# A Nanobody on a Streptomyces DUF2993 Domain, One Mutant at a Time

The target is a DUF2993 domain-containing protein from Streptomyces: MTGDQARPGRLTGASVDLRLSDVTLSGSPRVGHIRGRITVPADALAVALRSSAGSLPVSGVVTDPSSGTLVITLGQGGLGSVTVRPSLRDGRVAYSLEDARILGRPAPERLTRTIEETLSKQNSRRQDPSPLGVSSLDVTSAGVVATVRADDVTFGGKDR

The binder is a nanobody, and the first parent sequence is: QVQLVESGGGVVQTGDSLMLSCTVSGHIPGTGVLGWFRQTPRKQREFVAAITTAVGIIIYGNSVKGRFTVSRDNAKNMVYLRMNSLKPEDTAVYFCAVRLLLLGAINDPEDYNYWGQGTQVTVSS

Here is the predicted structure of the unmutated complex.
């Protein structure tokens, strides 16, 4: 049995507010349109980066709304930092390196080059599958806020 | 912080169905993604399927689309992979994994923060 159904998809939690419409529940469940906002707090970004950063000792992330950048802190006691600027590229978030510091001084060229190569790899993944596209992006004191959208997606969950 | 244990692997025949389970211990935030990957000897892990914590958005890898389904049971903290029409090419170790951030591409194993130990699936011809 299929039918169009508008569901305000209010997912409780500080980080996700999504609205679903044109939901079809029979056959292969689908959602015609998803719209909303996702807030990723700085501490959530730090946790995600710490797990995947390899040998880099990520200790935190600080948002800088006035400059539109993220400062990734390394080590305790101000060992270093990496400042990146998020932007939109074809509905995806891309990052550029603004600054890298070790012990208060500009990072060595080899480290800077490695960071830039890592970001370039991330930025080049525009054809890879993503659950949501990004239509706007803001760096705020609450974190990185993304306005998101998707159309014609397959969905499933225990609540079906 | 998050622990994952896969189960349900085994030896089956071409054309059979099999369901894998992944028990999730710990908290996955609303921005999380639960993924299935598989690996054959001497090859890198291949993306199979993912389901987001928010809403339950599903993405399948091209080689399994139409044959596999992923689902989730939040009450039991479980993720499932139902595999139909199995082929010898589906023979692999299957891994459950968690990614903490749902924005961006979800098919790169390097972006996943927590991994299970894997369960073997063998499809005989």
């Amino acid at each position: 049995m299929t039918g169009d159904q508008a569901r305000p998809g209010r997912l409780t939690g500080a980080s996700v507010d999504l609205r679903l419409s044109d939901v079809t529940l029979s056959g292969s469940p689908r959602v015609g349109h998803i719209r909303g906002r996702i807030t990723v707090p700085a501490d959530a970004l730090a946790v995600a980066l710490r797990s995947s950063a390899g040998s880099l000792p990520v200790s935190g992330v600080v948002t800088d709304p006035s400059s539109g950048t993220l400062v990734i802190t390394l080590g305790q006691g101000g060992l270093g930092s990496v400042t990146v600027r998020p932007s939109l590229r074809d509905g995806r978030v891309a990052y550029s390196l603004e600054d890298a510091r070790i012990l208060g001084r500009p990072a060595p060229e080899r480290l800077t080059r490695t960071i830039e190569e890592t970001l370039s790899k991330q930025n080049s993944r525009r054809q890879d599958p993503s659950p949501l596209g990004v239509s706007s992006l803001d760096v705020t004191s609450a974190g990185v806020v993304a306005t998101v959208r998707a159309d014609d997606v397959t969905f499933g969950g225990k609540d079906r | 912080q998050v622990q994952l244990v896969e189960s349900g692997g085994g030896v089956v025949q071409t054309g059979d169905s099999l369901m894998l389970s992944c028990t999730v211990s710990g908290h996955i935030p609303g921005t999380g993604v639960l993924g299935w990957f598989r690996q054959t000897p001497r090859k890198q892990r291949e993306f199979v399927a993912a389901i987001t914590t928010a809403v339950g958005i599903i993405i399948y890898g091209n080689s399994v689309k139409g044959r596999f389904t992923v689902s989730r049971d939040n009450a039991k903290n479980m993720v499932y992979l139902r595999m139909n029409s199995l082929k010898p090419e589906d023979t692999a170790v299957y891994f459950c994994a968690v990614r903490l951030l749902l924005l961006g591409a979800i098919n790169d194993p390097e972006d996943y923060n927590y991994w299970g130990q894997g369960t073997q699936v063998t499809v005989s011809s």

Every structure here is computed rather than measured, and every change in binding reflects how a structure prediction model scores that variant's interface. Numbering runs sequentially along each chain as shown, not by an antibody scheme.

## CDR1 and the start of CDR2

The first mutant carries two mutations, T31F in CDR1 and I51G in CDR2. In the parent sequence, T31 lightly touches S15, V16 and I38 of the target, and I51 makes slight contact with the target's G156. One mutation adds a large aromatic ring; the other removes a whole side chain.

The pair is predicted to be strongly deleterious, and the parent sequence stays as it is. The model no longer places either residue with confidence, so there are no new contacts to interpret. The bulk of F31 and the lost side chain at 51 are both plausible causes, and this mutant can't separate them.

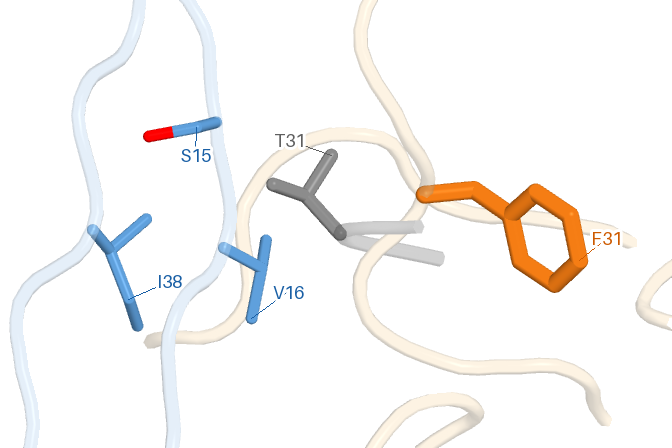
Close-up of T31F, with the old side chain gray, the new one orange and the target's S15, V16 and I38 blue. Here and below, any dashes link polar atoms that lie close in one sampled model; the description keeps to bonds found in a majority of the models.

## The leucines of CDR3

Now we move to L102, in the middle of CDR3. Its side chain packs against I38, on a target strand, and L132, in a target loop. The mutation is L102S, which swaps a greasy side chain for a small polar one.

This is predicted to be strongly deleterious, so L102 stays. S102 has no reliable placement in the model. The likely reason is polarity and size: serine offers little to two hydrophobic neighbors.

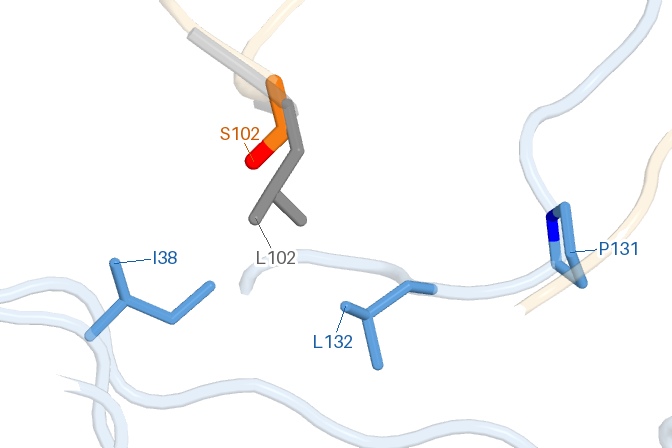
Close-up of L102S, with the target's I38, P131 and L132.

What if the same position gets something large instead? The next mutant is L102Y, again replacing the leucine that sits against I38 and L132.

It too is predicted to be strongly deleterious, and the parent sequence is unchanged. Yet Y102 still packs on I38 and L132, and it adds P131. Elsewhere, the backbone hydrogen bond between the binder's R72 and the target's K158 disappears. The local contacts alone don't explain so large a drop; a plausible inference is that the bulkier, partly polar ring suits this spot less well than leucine.

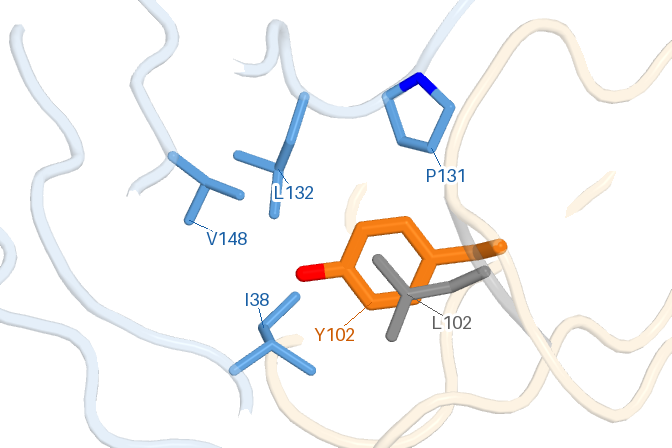
Close-up of L102Y, with the target's I38, P131, L132 and V148.

## The CDR2 edge and the far end of CDR3

The next mutant combines I58F in CDR2 with Y114W near the end of CDR3. I58 does two jobs: its backbone hydrogen-bonds to the backbone of the target's T154, and its side chain packs on T154 and F155. Y114 only grazes S51, on a target helix.

Together they are predicted to be strongly deleterious, and neither is carried forward. The model gives no trustworthy position for F58 or W114. Both mutations enlarge the side chain, so crowding is a reasonable suspicion, but the blame can't be assigned to one of them.

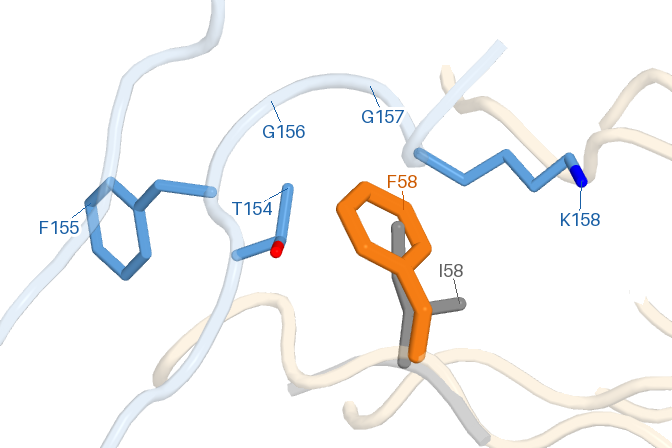
Close-up of I58F, with the target's T154, F155, G156, G157 and K158.

Staying with the later part of CDR3, the next mutant pairs D108S with N113Q. D108 packs on the target's R125 and forms a salt bridge with it. N113 uses its side chain to hydrogen-bond to the backbone of A48, and it packs on S51.

This pair is predicted to be beneficial, and both mutations are carried into the new parent sequence. S108 now touches R125 only lightly, while Q113 hydrogen-bonds to S51 and still packs on it. The longer amide at 113 suits a polar serine, which may help. The contacts don't show why losing a salt bridge should be tolerated, and the two mutations are not tested apart.

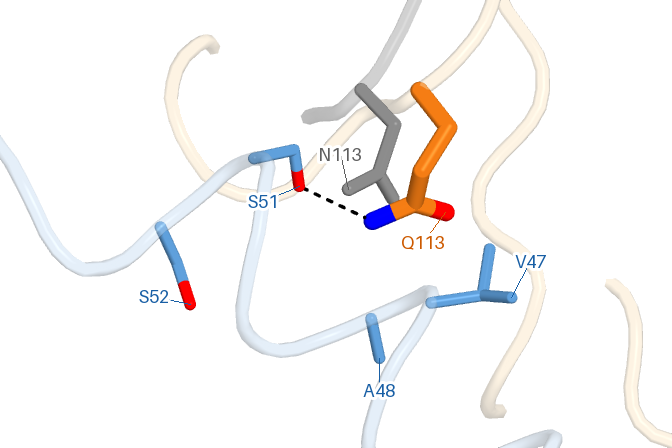
Close-up of N113Q, with the target's V47, A48, S51 and S52.

## The CDR3 turn and its neighbors in CDR2

G104 sits just after the leucines of CDR3, where its backbone hydrogen-bonds to the target's S130. The mutation is G104A, which adds a single methyl group.

It is predicted to be strongly deleterious, so the glycine stays. A104 makes only faint contact with P129, S130 and P131, and the hydrogen bond to S130 is no longer seen. Even a methyl group may be too much here, since glycine is the smallest residue and leaves the backbone the most freedom.

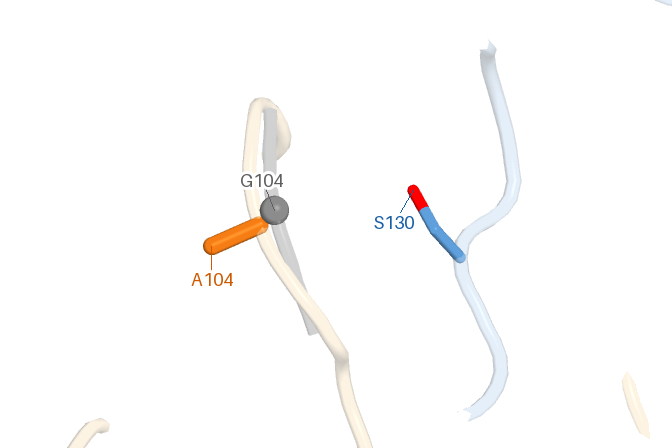
Close-up of G104A, with the target's S130.

The next mutant joins A54F in CDR2 with S108D in CDR3. A54 is a small residue packed on V16, on a target strand. S108 lightly touches R125, and the second mutation brings back the aspartate of the starting design.

The combination is predicted to be strongly deleterious, and the parent sequence keeps A54 and S108. F54 still packs on V16, and D108 recovers both its packing and its salt bridge with R125. So the listed contacts look intact or richer, and they don't explain the result. The bulk of phenylalanine at 54 is one possible cause, but the mutant doesn't isolate it.

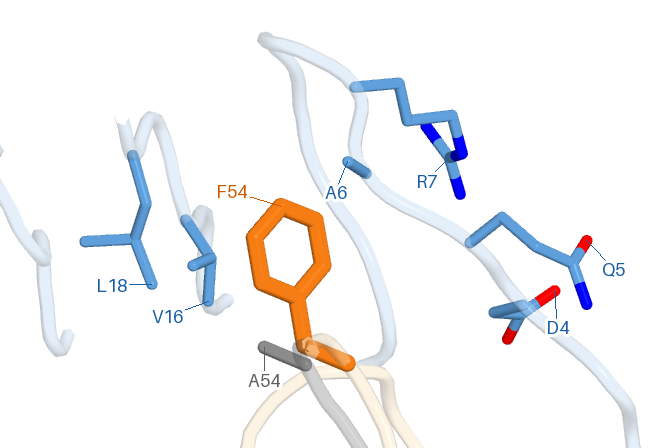
Close-up of A54F, with the target's D4, Q5, A6, R7, V16 and L18.

I58F now returns, this time with Q113M. In the current parent sequence, I58 keeps its backbone hydrogen bond with T154 and packs on T154, F155 and G156. Q113 hydrogen-bonds to S51 and packs on it.

Again the outcome is predicted to be strongly deleterious, and nothing is carried forward. Neither F58 nor M113 is placed with confidence. Methionine can't replace the amide's hydrogen bond to S51, and the ring at 58 may be too bulky, but either mutation could be responsible.

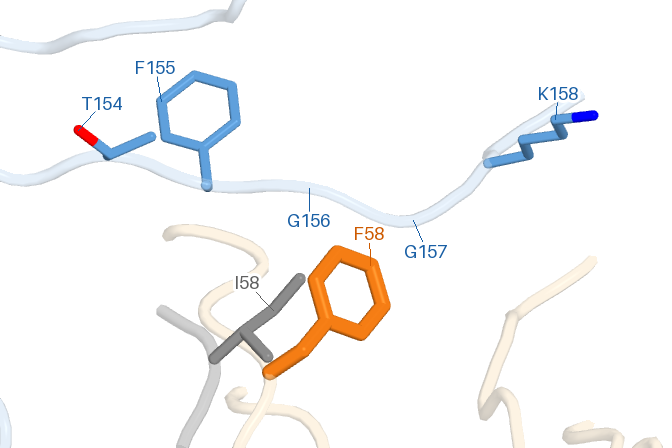
Close-up of I58F in the mutant that also carries Q113M, with the target's T154, F155, G156, G157 and K158.

Next door in CDR2, G56 forms a backbone-to-backbone hydrogen bond with the target's G156. The next mutant puts a large ring there with G56Y, and combines it with S108D, where S108 only brushes R125.

The pair is predicted to be deleterious, and the parent sequence stands. Y56 keeps the hydrogen bond and packs on G156 and G157, while D108 regains its salt bridge with R125. Further away, L102 gains P131 and A105 gains Q127, but P29 loses L11, T31 loses V16 and L101 loses V40. Perhaps the bulk at 56 disturbs the fit elsewhere, though S108D might also contribute.

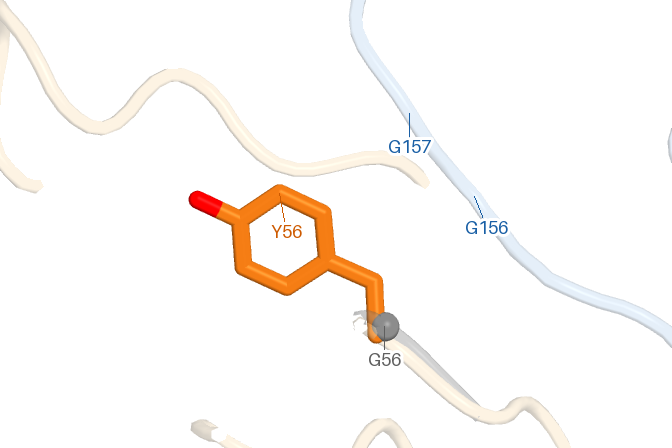
Close-up of G56Y in the mutant that also carries S108D, with the target's G156 and G157.

## Side chains that sit snugly

A105 follows the CDR3 glycine and packs on R125 and D128, two charged target residues. The mutation is A105L, which makes the side chain longer and greasier.

It is predicted to be strongly deleterious, and A105 remains. The model settles on no dependable position for L105. A likely reason is that a larger hydrophobic side chain is a poor match for charged neighbors that a small alanine can sit beside.

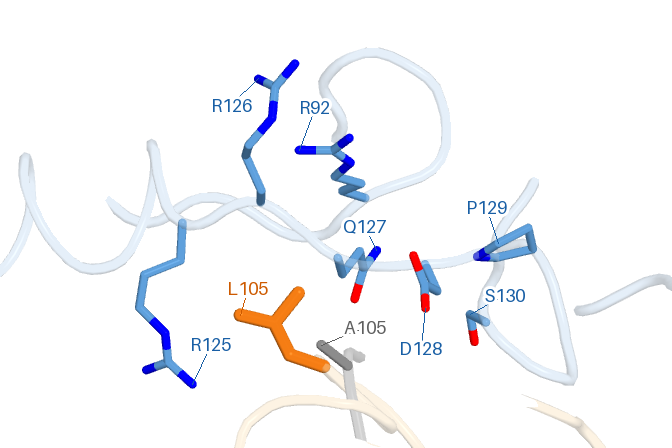
Close-up of A105L, with the target's R92, R125, R126, Q127, D128, P129 and S130.

I57, in CDR2, packs on I34, P131, L132 and V153, a thoroughly hydrophobic group. The mutation I57L keeps the same atoms but moves the branch point of the side chain.

Even this gentle change is predicted to be deleterious, so the isoleucine stays. L57 still packs on I34, P131 and L132, but its packing on V153 is gone. Shape seems to be the issue, since hydrophobic character is essentially unchanged.

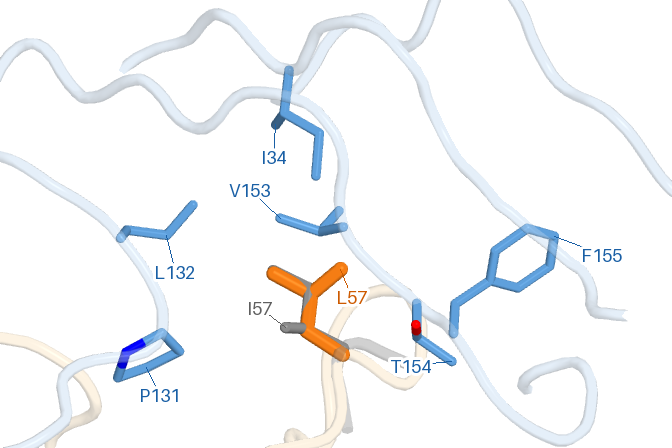
Close-up of I57L, with the target's I34, P131, L132, V153, T154 and F155.

At the front of the CDR3 leucines, L100 packs on V47, on a target helix. The mutation is L100S.

It is predicted to be deleterious, and L100 is retained. S100 still packs on V47, and its side chain hydrogen-bonds to the backbone of A44. Other contacts reshuffle: V55 gains L11 but loses L20, R72 gains a backbone hydrogen bond with G157, and Q113 gains V47, while P29 loses L11 and T31 loses V16. The new hydrogen bond evidently doesn't compensate, perhaps because a polar side chain suits V47 less well than leucine does.

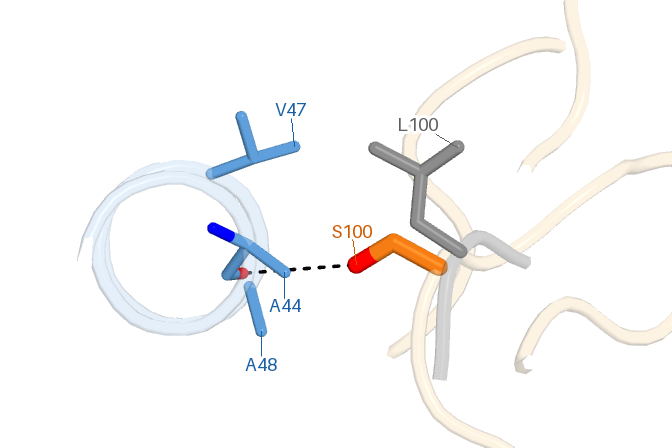
Close-up of L100S, with the target's A44, V47 and A48.

## The acidic end of CDR3, and back to CDR2

E110 lies further along CDR3. In the starting design it forms a salt bridge with the target's K121, but in the current parent sequence it merely grazes S51 and S52. The mutation is E110M, which trades a negative charge for a flexible, uncharged side chain.

It is predicted to be beneficial, and M110 joins the parent sequence. M110 keeps the light touches on S51 and S52 and adds one on Q122. These contacts are modest; a reasonable inference is that a charge with no close partner contributes little here.

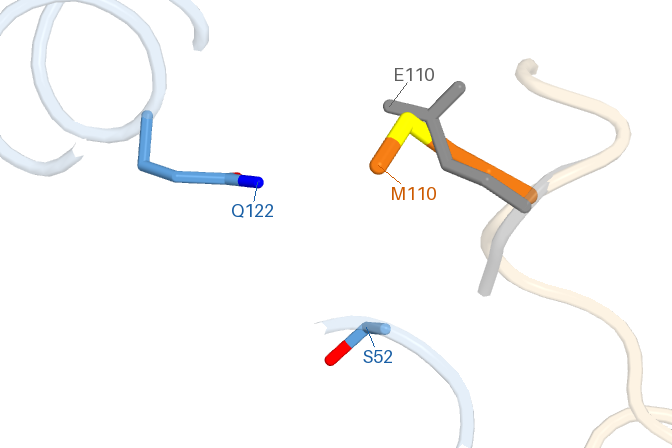
Close-up of E110M, with the target's S52 and Q122.

G56Y now comes back alone, with S108 left in place. As before, G56 offers its backbone to the backbone of G156.

By itself, the mutation is predicted to be strongly deleterious, and glycine stays. Y56 keeps the hydrogen bond and packs on F155 and G156, but A54 loses its packing on V16 and N107 loses its hydrogen bond to R125. So G56Y is harmful in the model without any help from S108D, and the size of the ring is the likely reason.

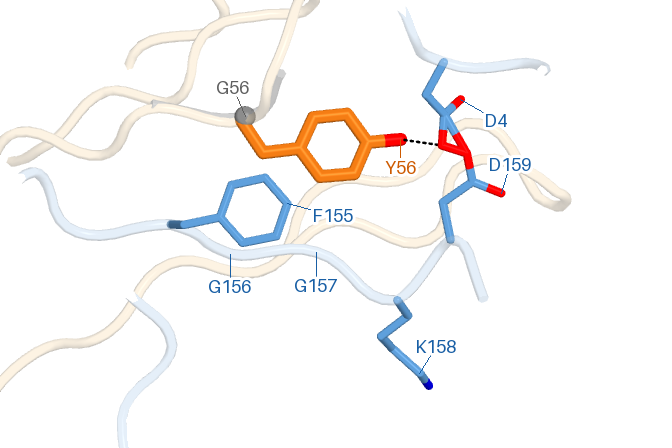
Close-up of G56Y on its own, with the target's D4, F155, G156, G157, K158 and D159.

## Returning to positions 100 and 102

In the current parent sequence, L100 lightly touches L11 and V47. The mutation is L100D, which puts a negative charge beside those hydrophobic residues.

It is predicted to be strongly deleterious, and leucine holds its place. D100 has no confident location in the model. An aspartate next to L11 and V47 would give up its contact with water for little in return, which is the probable reason.

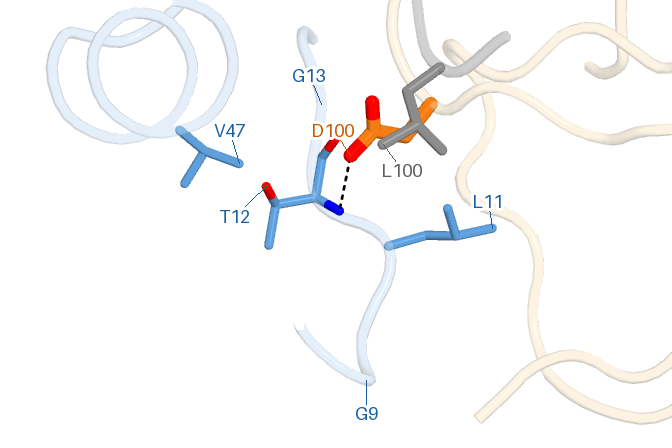
Close-up of L100D, with the target's G9, L11, T12, G13 and V47.

L102 still packs on I38 and L132. The mutation this time is L102W, the largest side chain available.

It is predicted to be strongly deleterious, so L102 remains. W102 packs on I38, P131, L132 and V148, and L103 gains A146, while I59 loses S130. Broader contact doesn't rescue the prediction, which suggests that the tryptophan is simply too big for the site.

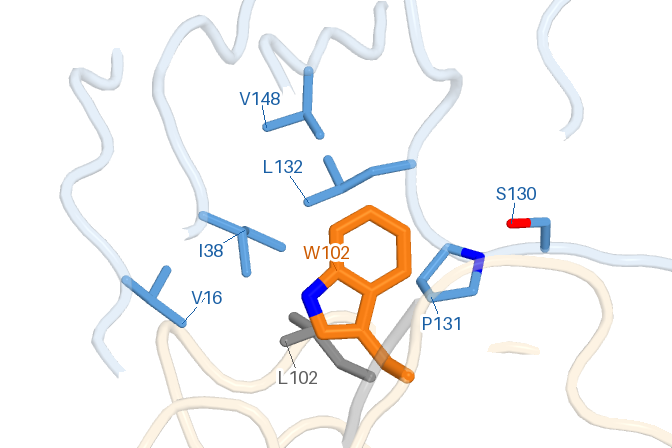
Close-up of L102W, with the target's V16, I38, S130, P131, L132 and V148.

Phenylalanine is smaller than tryptophan and lacks tyrosine's hydroxyl. The next mutation, L102F, tests it against the same two neighbors, I38 and L132.

This too is predicted to be strongly deleterious, and the parent sequence is unchanged. F102 packs on V16, I38 and L132, but A54 loses its own packing on V16. Polarity can't be the whole story for tyrosine, then; an aromatic ring of any kind seems to fit poorly.

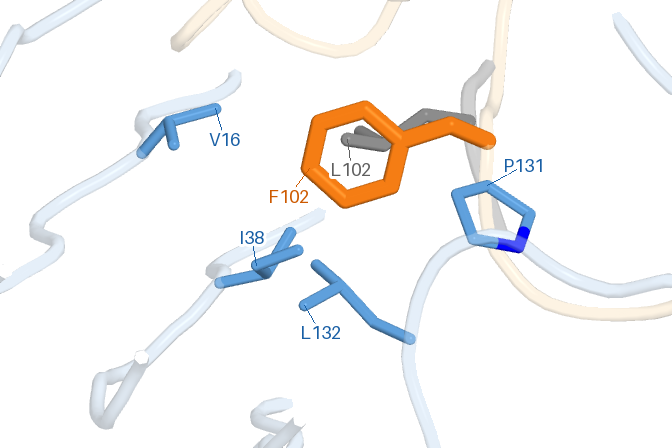
Close-up of L102F, with the target's V16, I38, P131 and L132.

The next mutant changes both positions at once, with L100V and L102R. L100 brushes L11 and V47, and L102 packs on I38 and L132.

The pair is predicted to be strongly deleterious, and neither mutation is kept. Neither new side chain is placed reliably. A positive charge facing I38 and L132 is a likely problem, but the effect of L100V can't be read separately.

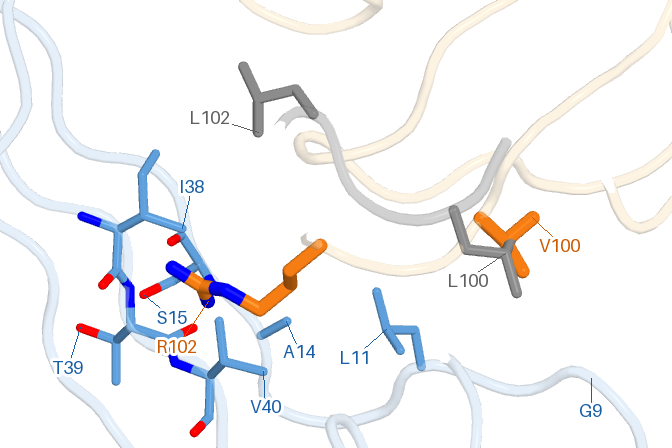
Close-up of L102R and L100V, laid onto the earlier design's pose, with the target's G9, L11, A14, S15, I38, T39 and V40.

## The design that comes out on top

The overall best is the parent sequence carrying D108S, N113Q and E110M, predicted to be strongly beneficial relative to the starting design: QVQLVESGGGVVQTGDSLMLSCTVSGHIPGTGVLGWFRQTPRKQREFVAAITTAVGIIIYGNSVKGRFTVSRDNAKNMVYLRMNSLKPEDTAVYFCAVRLLLLGAINSPMDYQYWGQGTQVTVSS

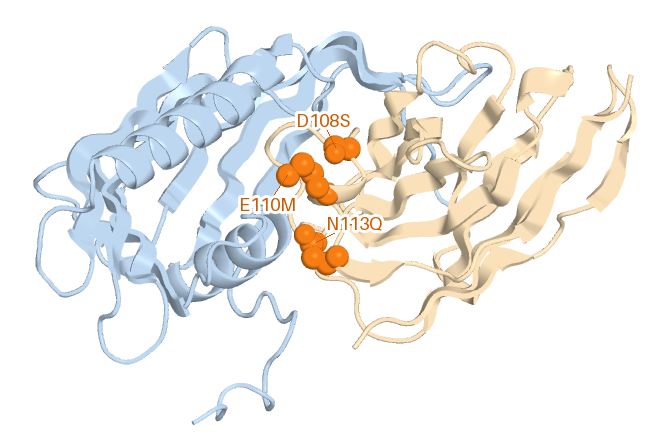
The whole final complex, with the target pale blue, the binder pale orange and the side chains that differ from the start shown as orange spheres.

## What this target wants from a binder

The predictions favor a hydrophobic core with exact shapes. Position 102 wants leucine against I38 and L132: serine and all three aromatic rings fail there, and arginine fails alongside L100V. Position 100 also favors leucine over serine or aspartate, and position 57 favors isoleucine even over leucine.

Around that core, small residues matter. Glycine is favored at 56 and 104, and alanine at 105. Keeping alanine at 54 and isoleucine at 58 looks prudent, but their replacements were only modelled alongside other mutations. The same doubt covers T31 and I51.

Toward the target helix bearing S51 and R125, the predictions favor glutamine at 113 together with serine at 108, without saying which matters more, and methionine over glutamate at 110. D111 keeps a salt bridge with R125 in the final model, so charge still has a place where it finds a partner. What to avoid is bulk in tight spots, and polar or charged groups against the hydrophobic core. More contacts, as the rings at 102 show, don't guarantee a better prediction.